Mutating an antibody Fv against a Tepidanaerobacter helix-turn-helix domain protein

Target sequence: MESLKTIGERIKYARKLKGLTQNDIYKLTGISSGNLSDIENNKVLPSANALISLKRELGVSIDWILTGEADVAFDKKQNKSPSDIGKLSPNEIDILLKYRKLDDVDKEEIDAIIDIKLHRKNKKYLS

Starting Fv, numbered sequentially along each chain: VH: DVQLQESGPGLVKPSQSLSLTCTVTGYSITSGHILNWIRQFPGNELEWMGYIDYEGDTYYNPSLKSRISITRDTSKNQFFLQLNPVTTEDTATYYCARNMPPKTAMGYWGQGTLVTVSA VL: DIKMTQSPSLMSASPGEKVTMTCSASSSLLYLYWYQQKPRSSPKPWIYLTSNLESGVPARFSGSGSGTSYSLTISSMEAEDAATYYCQQIFNLPWTFGAGTKLEIK

Modelled complex:
Amino acid sequence: MESLKTIGERIKYARKLKGLTQNDIYKLTGISSGNLSDIENNKVLPSANALISLKRELGVSIDWILTGEADVAFDKKQNKSPSDIGKLSPNEIDILLKYRKLDDVDKEEIDAIIDIKLHRKNKKYLS
Amino acid sequence: DVQLQESGPGLVKPSQSLSLTCTVTGYSITSGHILNWIRQFPGNELEWMGYIDYEGDTYYNPSLKSRISITRDTSKNQFFLQLNPVTTEDTATYYCARNMPPKTAMGYWGQGTLVTVSA
Amino acid sequence: DIKMTQSPSLMSASPGEKVTMTCSASSSLLYLYWYQQKPRSSPKPWIYLTSNLESGVPARFSGSGSGTSYSLTISSMEAEDAATYYCQQIFNLPWTFGAGTKLEIK
């Protein structure tokens, strides 16, 4: 009977949902099966490097691993509607305020730089 | 190719034990997937009852208050539900189902078996 | 337990109409799942990880949402879409389903 109350329980749960053995995690991350077993049984805490690797391989957020709470501000790569910006972070607000102070020529230059950076990114391979 | 099929008695008396078998073909039940029991009440509500994972660990819905047991026989590629004791409120269609990594949705469902609990 | 609330419980739509149904959770989730069920059949996976269509699901279906609020949309209703749709969370145990939205063709 579980509510996934510990760091170890959440890691084990996410691993099991992905159908991965502890040895599979070792192959993917370098975290030994013994260390992962200790982490999953709450005998030790995962290191920062372990958290980064587990987040990537299990498809979960570090905040969720550590707290059990969903971080709705966590930016998972998903299709976000341009008309649904959602809540802006303090850094995003600061960037927007700076952009608004630019004149039209400089705004056009910033827009172009953003477009160039987006084109440099590999195409989304959603077939 | 993967198939799950429920079997067991369709009629059970109150206070007795309900036992169901899920027979799995096309895939070994030790091979990396989670196996569930879900029931659907006459009003169409779905309740997840519990699962057994590919390493044999079980997790149960607290609503069943230790009345539930899920076990498996890896040599027969089967897993089992036991609910004891039952009441008329346990009348439902019972499904076994398998999650599909990496999508994690329950992608393979049996056809379901109706179990009626009545005196 | 995370309670899943679907709305409406019953709706009708004519062929070609846009259909939207909602699913809300009592606490924030990372992802949501949708199942389609027709009479005398088991539920079928329909949308996984909030917005991804299962194989064979027509492109007129879409899923969206985040946090506690999610929706399933059919851009243009067809008769074969008449079914009951269930949302599900697997963010926490126990796993829970919504009560379903029954969609009928007019």
């Amino acid at each position: 009977m579980e509510s996934l109350k510990t760091i170890g329980e959440r890691i084990k749960y996410a691993r099991k949902l992905k159908g991965l053995t502890q040895n599979d995690i070792y192959k993917l991350t370098g975290i030994s099966s013994g260390n992962l077993s200790d982490i999953e049984n709450n005998k030790v805490l995962p290191s920062a490097n372990a958290l980064i690797s587990l987040k990537r391989e299990l498809g979960v957020s570090i905040d969720w691993i550590l707290t059990g709470e969903a971080d709705v501000a966590f930016d998972k790569k998903q299709n976000k509607s341009p008309s649904d910006i959602g809540k802006l972070s303090p850094n995003e607000i600061d960037i927007l305020l700076k952009y608004r102070k630019l004149d039209d020529v400089d705004k056009e230059e910033i827009d172009a730089i953003i477009d160039i950076k987006l084109h440099r990114k590999n195409k989304k391979y959603l077939s | 190719d993967v198939q799950l099929q429920e079997s067991g008695p369709g009629l059970v008396k109150p206070s007795q034990s309900l036992s169901l078998t899920c027979t799995v073909t096309g895939y070994s039940i030790t091979s990396g997937h989670i196996l569930n029991w879900i029931r659907q009440f006459p009003g169409n509500e779905l309740e997840w009852m519990g699962y057994i994972d590919y390493e044999g660990d079980t997790y149960y819905n607290p609503s069943l208050k230790s009345r539930i047991s899920i076990t498996r026989d890896t040599s027969k590629n089967q897993f089992f539900l036991q609910l004891n004791p039952v009441t008329t409120e346990d009348t439902a269609t019972y499904y076994c189902a398998r999650n599909m990594p990496p999508k994690t949705a329950m992608g393979y469902w049996g056809q379901g078996t109706l179990v009626t609990v009545s005196a | 337990d995370i309670k899943m609330t679907q709305s409406p419980s019953l709706m009708s739509a004519s062929p070609g109409e846009k259909v939207t149904m909602t699913c809300s959770a009592s606490s924030s989730l990372l992802y949501l799942y949708w199942y389609q069920q027709k009479p005398r059949s088991s539920p079928k996976p329909w949308i996984y990880l909030t917005s991804n269509l299962e194989s064979g699901v027509p492109a007129r279906f879409s899923g969206s949402g985040s946090g506690t609020s999610y929706s399933l949309t059919i851009s243009s209703m067809e008769a074969e879409d008449a079914a009951t749709y269930y949302c599900q969370q697997i963010f926490n145990l126990p796993w829970t389903f919504g009560a379903g939205t029954k969609l009928e063709i007019k």

Every structure and binding effect described here was predicted by computation, and none was measured.

The first mutant was VH D53Q. In CDR-H2, VH D53 had lain against target K16 and formed a salt bridge with it. On this prediction, the mutation would make binding far weaker. No reliable pose emerged, and the starting design remained the current lead. Glutamine is longer and uncharged, so losing the close ion pair was a likely cause.

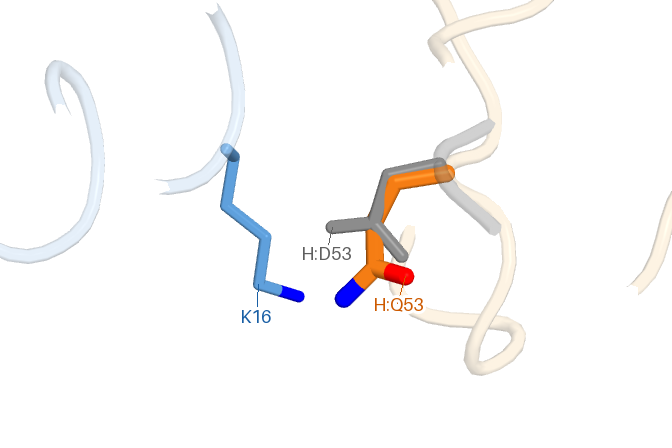
VH D53Q beside target K16, with the old side chain gray, the new one orange and target residues blue. In every panel, a dashed line is a polar contact in that particular model; only those that persist from model to model count as bonds in the text.

VL Y31R replaced a CDR-L1 tyrosine that only grazed target G59. Predicted binding stayed put, and the mutation was not kept. The arginine hydrogen-bonded to the G59 backbone, while VH I34 lost contact with target K16, so gain and loss may have cancelled.

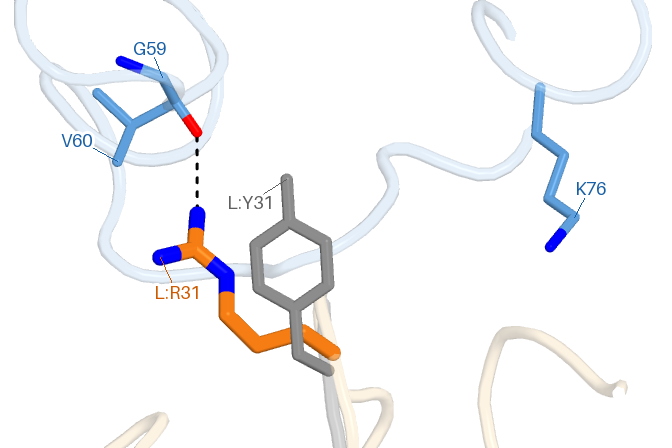
VL Y31R with target G59, V60 and K76.

VH Y54T changed a CDR-H2 residue that rested on target K16 and G19 and hydrogen-bonded to the L20 backbone. With it, the binder was expected to bind about as tightly, and the current lead stood. Threonine made no lasting contact, and the pose moved. VH I34 left target K16 and VH E55 lost its salt bridge to target R15, but VL L30 reached target V60, perhaps compensating.

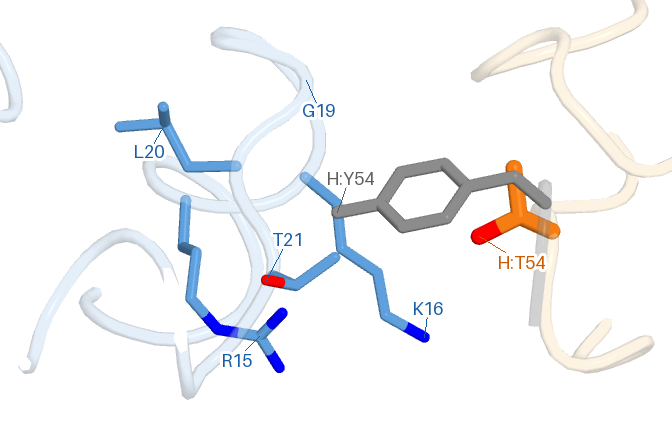
VH Y54T with target R15, K16, G19, L20 and T21.

Next came VH E55Q+VL S28G. VH E55 had formed salt bridges with target R15 and K16, while VL S28, in CDR-L1, brushed target A70. On this prediction, the pair would make binding far weaker, and it was dropped. The complex could not be placed with confidence. Removing a charge opposite two basic residues seemed the likelier cause, though glycine could also have loosened CDR-L1.

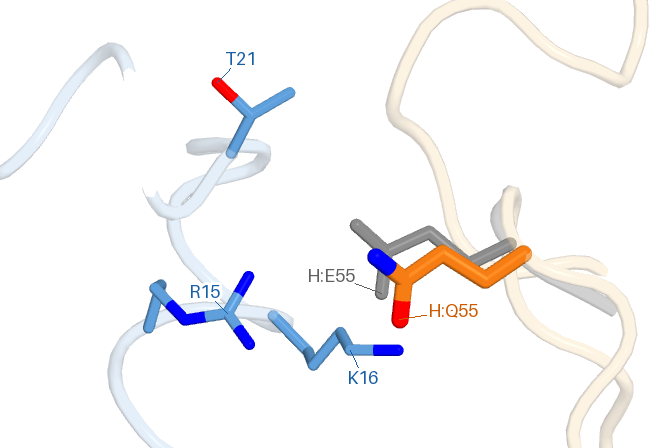
VH E55Q with target R15, K16 and T21.

VH D53A returned to the aspartate paired with target K16. Predicted binding went down sharply, and the mutant was discarded. Again there was no dependable pose. Since both a small and a longer neutral side chain had fared badly, the carboxylate itself appeared to matter.

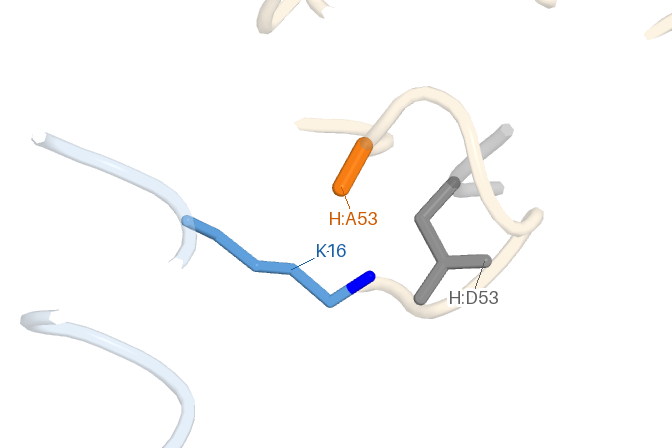
VH D53A with target K16.

VH P102E replaced a CDR-H3 proline at the edge of contact with target K18. The binder was expected to bind more tightly, and this mutant became the current lead. The glutamate held no steady contact, the pose shifted, and VH I34 came off target K16. These contacts did not explain the gain. A freer loop or longer-range attraction to the target's lysines may have contributed.

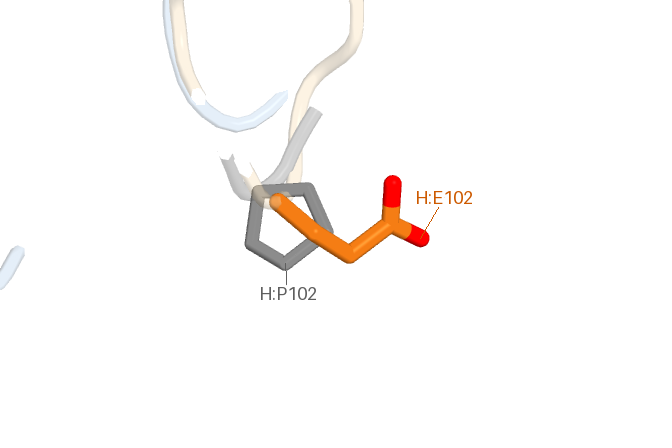
VH P102E, with no target residue close enough to be drawn.

VH G32P altered a CDR-H1 glycine that lightly touched target G19. On this prediction, it would make binding far weaker, so it was not kept. No convincing pose was found. Proline restricts the backbone and removes its amide hydrogen, which may have distorted the loop.

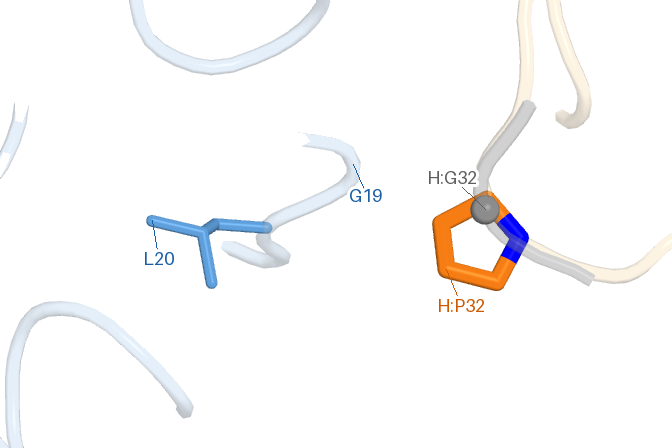
VH G32P with target G19 and L20.

VH G32N+VH A105I changed the same glycine near target G19, along with a CDR-H3 alanine that had no lasting target contact. Predicted binding went up, and both mutations entered the current lead. VH N32 sat against G19, while VH I105 still made no steady contact. In the shifted pose, VL L30 met target V60 and W64, and VL Y31 hydrogen-bonded to the target G59 backbone. Asparagine tolerates many backbone shapes open to glycine, which could explain its fitting where proline had not, but neither mutation could be credited alone.

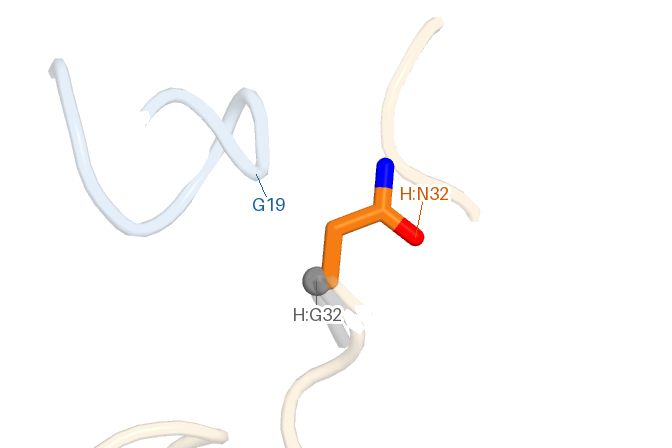
VH G32N with target G19.

In VH D57W+VL L93Y, the CDR-H2 aspartate had been salt-bridged to target K16, and the CDR-L3 leucine had nestled against target L4 and Y13. With this pair, the binder was expected to bind less tightly, and the current lead was retained. The tryptophan only skimmed K16. The tyrosine kept the leucine's partners and added target M1 and E2, and VH E102 gained a backbone hydrogen bond with target K18. The lost salt bridge may have outweighed these additions, though the mutations were not tested separately.

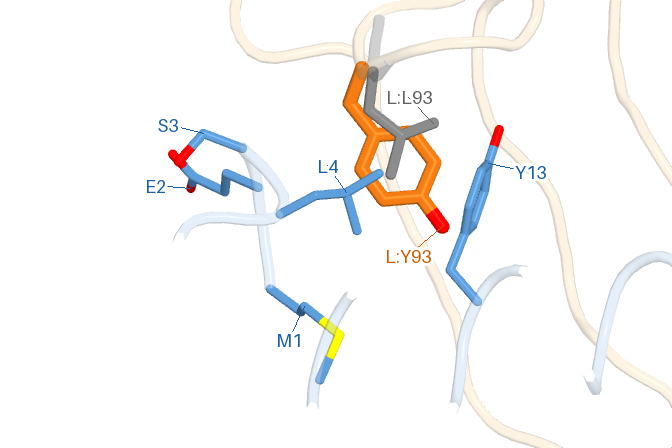
VL L93Y with target M1, E2, S3, L4 and Y13.

VL N92I replaced a CDR-L3 asparagine in faint contact with target L4. On this prediction, it would make binding weaker, and it was set aside. Isoleucine found no stable contact, and the pose moved. Its branched side chain may have suited the loop's shape less well.

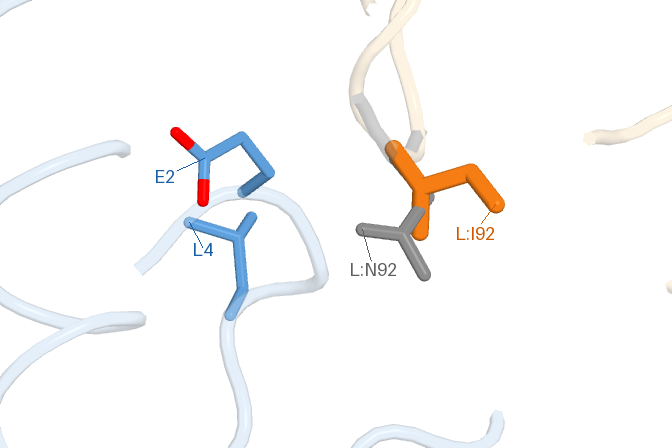
VL N92I with target E2 and L4.

VH Y51H changed a CDR-H2 tyrosine that just reached target Y13. Predicted binding stayed about level, leaving the current lead unchanged. Histidine made no steady contact, and the binder repositioned. VH E55 regained target R15, VL F91 traded target E69 and A70 for L17 and V60, and VL W95 lost L17. The exchanges apparently balanced.

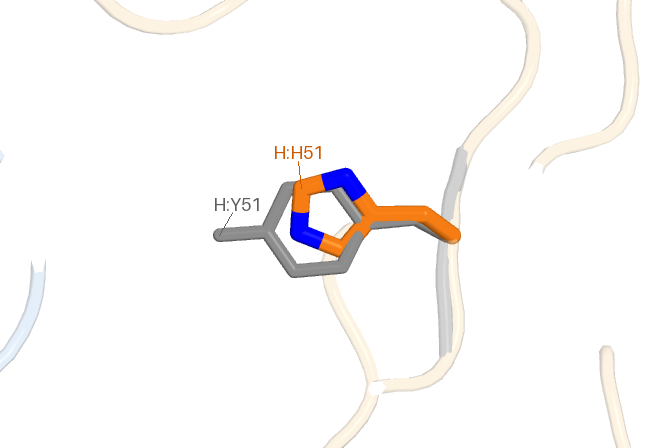
VH Y51H, with no target residue close enough to be drawn.

VL F91T replaced a CDR-L3 ring lying against target W64, E69 and A70. With it, the binder was expected to bind more tightly, and the mutant became the current lead. VL T91 made a backbone hydrogen bond with W64, while VH Y51 settled against target Y13 and VL S28 against A70. The smaller side chain probably let the surrounding loops sit closer.

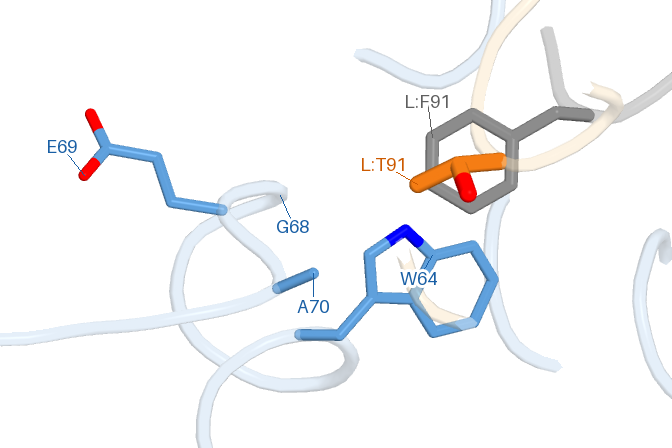
VL F91T with target W64, G68, E69 and A70.

VH Y54F+VH Y59E made two changes in CDR-H2. VH Y54 had contacted target K16 and G19 and hydrogen-bonded to the L20 backbone, whereas VH Y59 had no steady target partner. On this prediction, the pair would make binding far weaker, and it was dropped. No trustworthy pose resulted. Phenylalanine lacks the hydroxyl, but threonine had earlier given up the L20 bond at no clear cost. This pointed toward VH Y59E or the combination, without settling the cause.

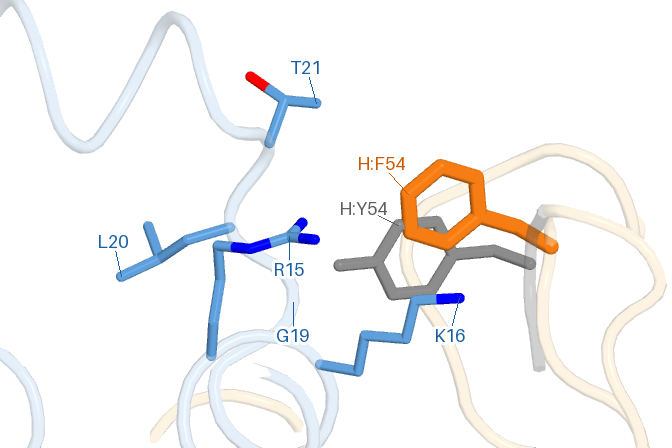
VH Y54F with target R15, K16, G19, L20 and T21.

VL L30K changed a CDR-L1 leucine that by then lay against target V60, W64 and A70. Predicted binding fell steeply, and the leucine was kept. In a shifted pose, lysine only brushed target G59, V60 and S61. VH P101 lost target K18, and VL Y31 lost its hydrogen bond to G59. The charge was probably unwelcome on this hydrophobic patch.

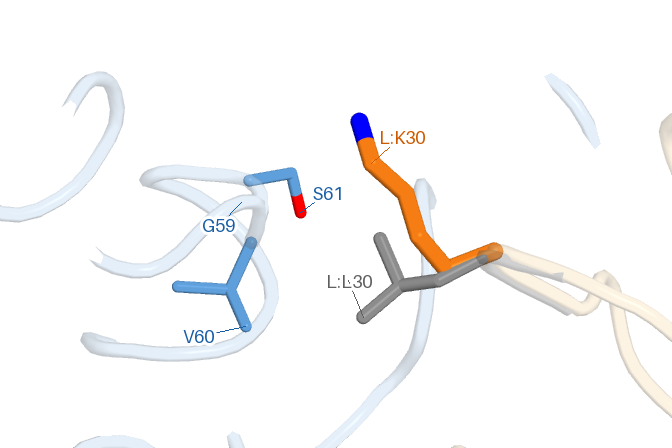
VL L30K with target G59, V60 and S61.

VH I34L+VH M100D changed a CDR-H1 isoleucine resting on target L17 and a CDR-H3 methionine with no lasting target contact. The binder was expected to bind about as tightly, and neither mutation was kept. Leucine preserved the L17 contact and aspartate found no partner, consistent with little change.

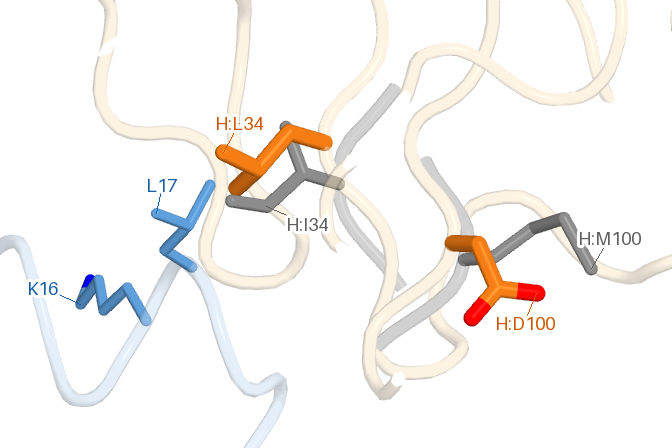
VH I34L+VH M100D with target K16 and L17.

The best design carried VH G32N+VH P102E+VH A105I+VL F91T. It had a confidently modelled interface and was predicted to bind far more strongly than the starting Fv.

Its sequence: VH: DVQLQESGPGLVKPSQSLSLTCTVTGYSITSNHILNWIRQFPGNELEWMGYIDYEGDTYYNPSLKSRISITRDTSKNQFFLQLNPVTTEDTATYYCARNMPEKTIMGYWGQGTLVTVSA VL: DIKMTQSPSLMSASPGEKVTMTCSASSSLLYLYWYQQKPRSSPKPWIYLTSNLESGVPARFSGSGSGTSYSLTISSMEAEDAATYYCQQITNLPWTFGAGTKLEIK

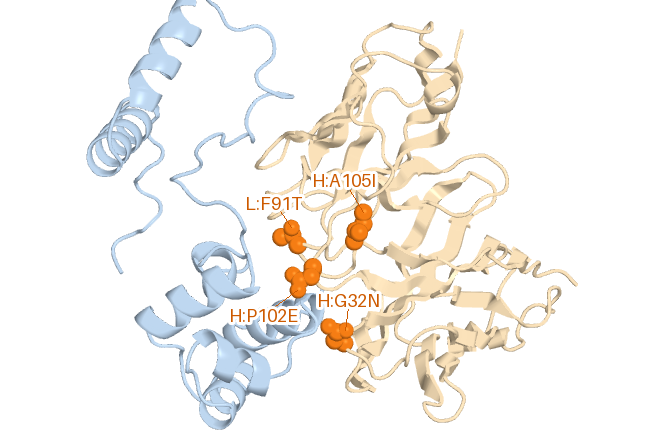
The whole final complex, with the target pale blue, the binder pale orange and side chains that differ from the start as orange spheres.

Overall, the predictions favored acidic side chains around target K16. The evidence was clearest for VH D53, while that for VH E55 and VH D57 came from paired mutations. Target Y13 and L17, on the same helix, were covered by hydrophobic and aromatic residues, including VH I34, VL I90, VL L93 and VL W95, with VL I90 and VL W95 also hydrogen-bonding to Y13. The patch at target V60, W64 and A70 favored hydrophobic leucine at VL 30, with small threonine preferred to phenylalanine at VL 91.

The predictions also favored glutamate at VH 102, for reasons the contacts left open, and asparagine at VH 32, which hydrogen-bonded to the target G19 backbone in the final model, together with isoleucine at VH 105. They argued against neutralizing the acids facing target K16, and against lysine at VL 30, proline at VH 32, isoleucine at VL 92 and the pair VH Y54F+VH Y59E.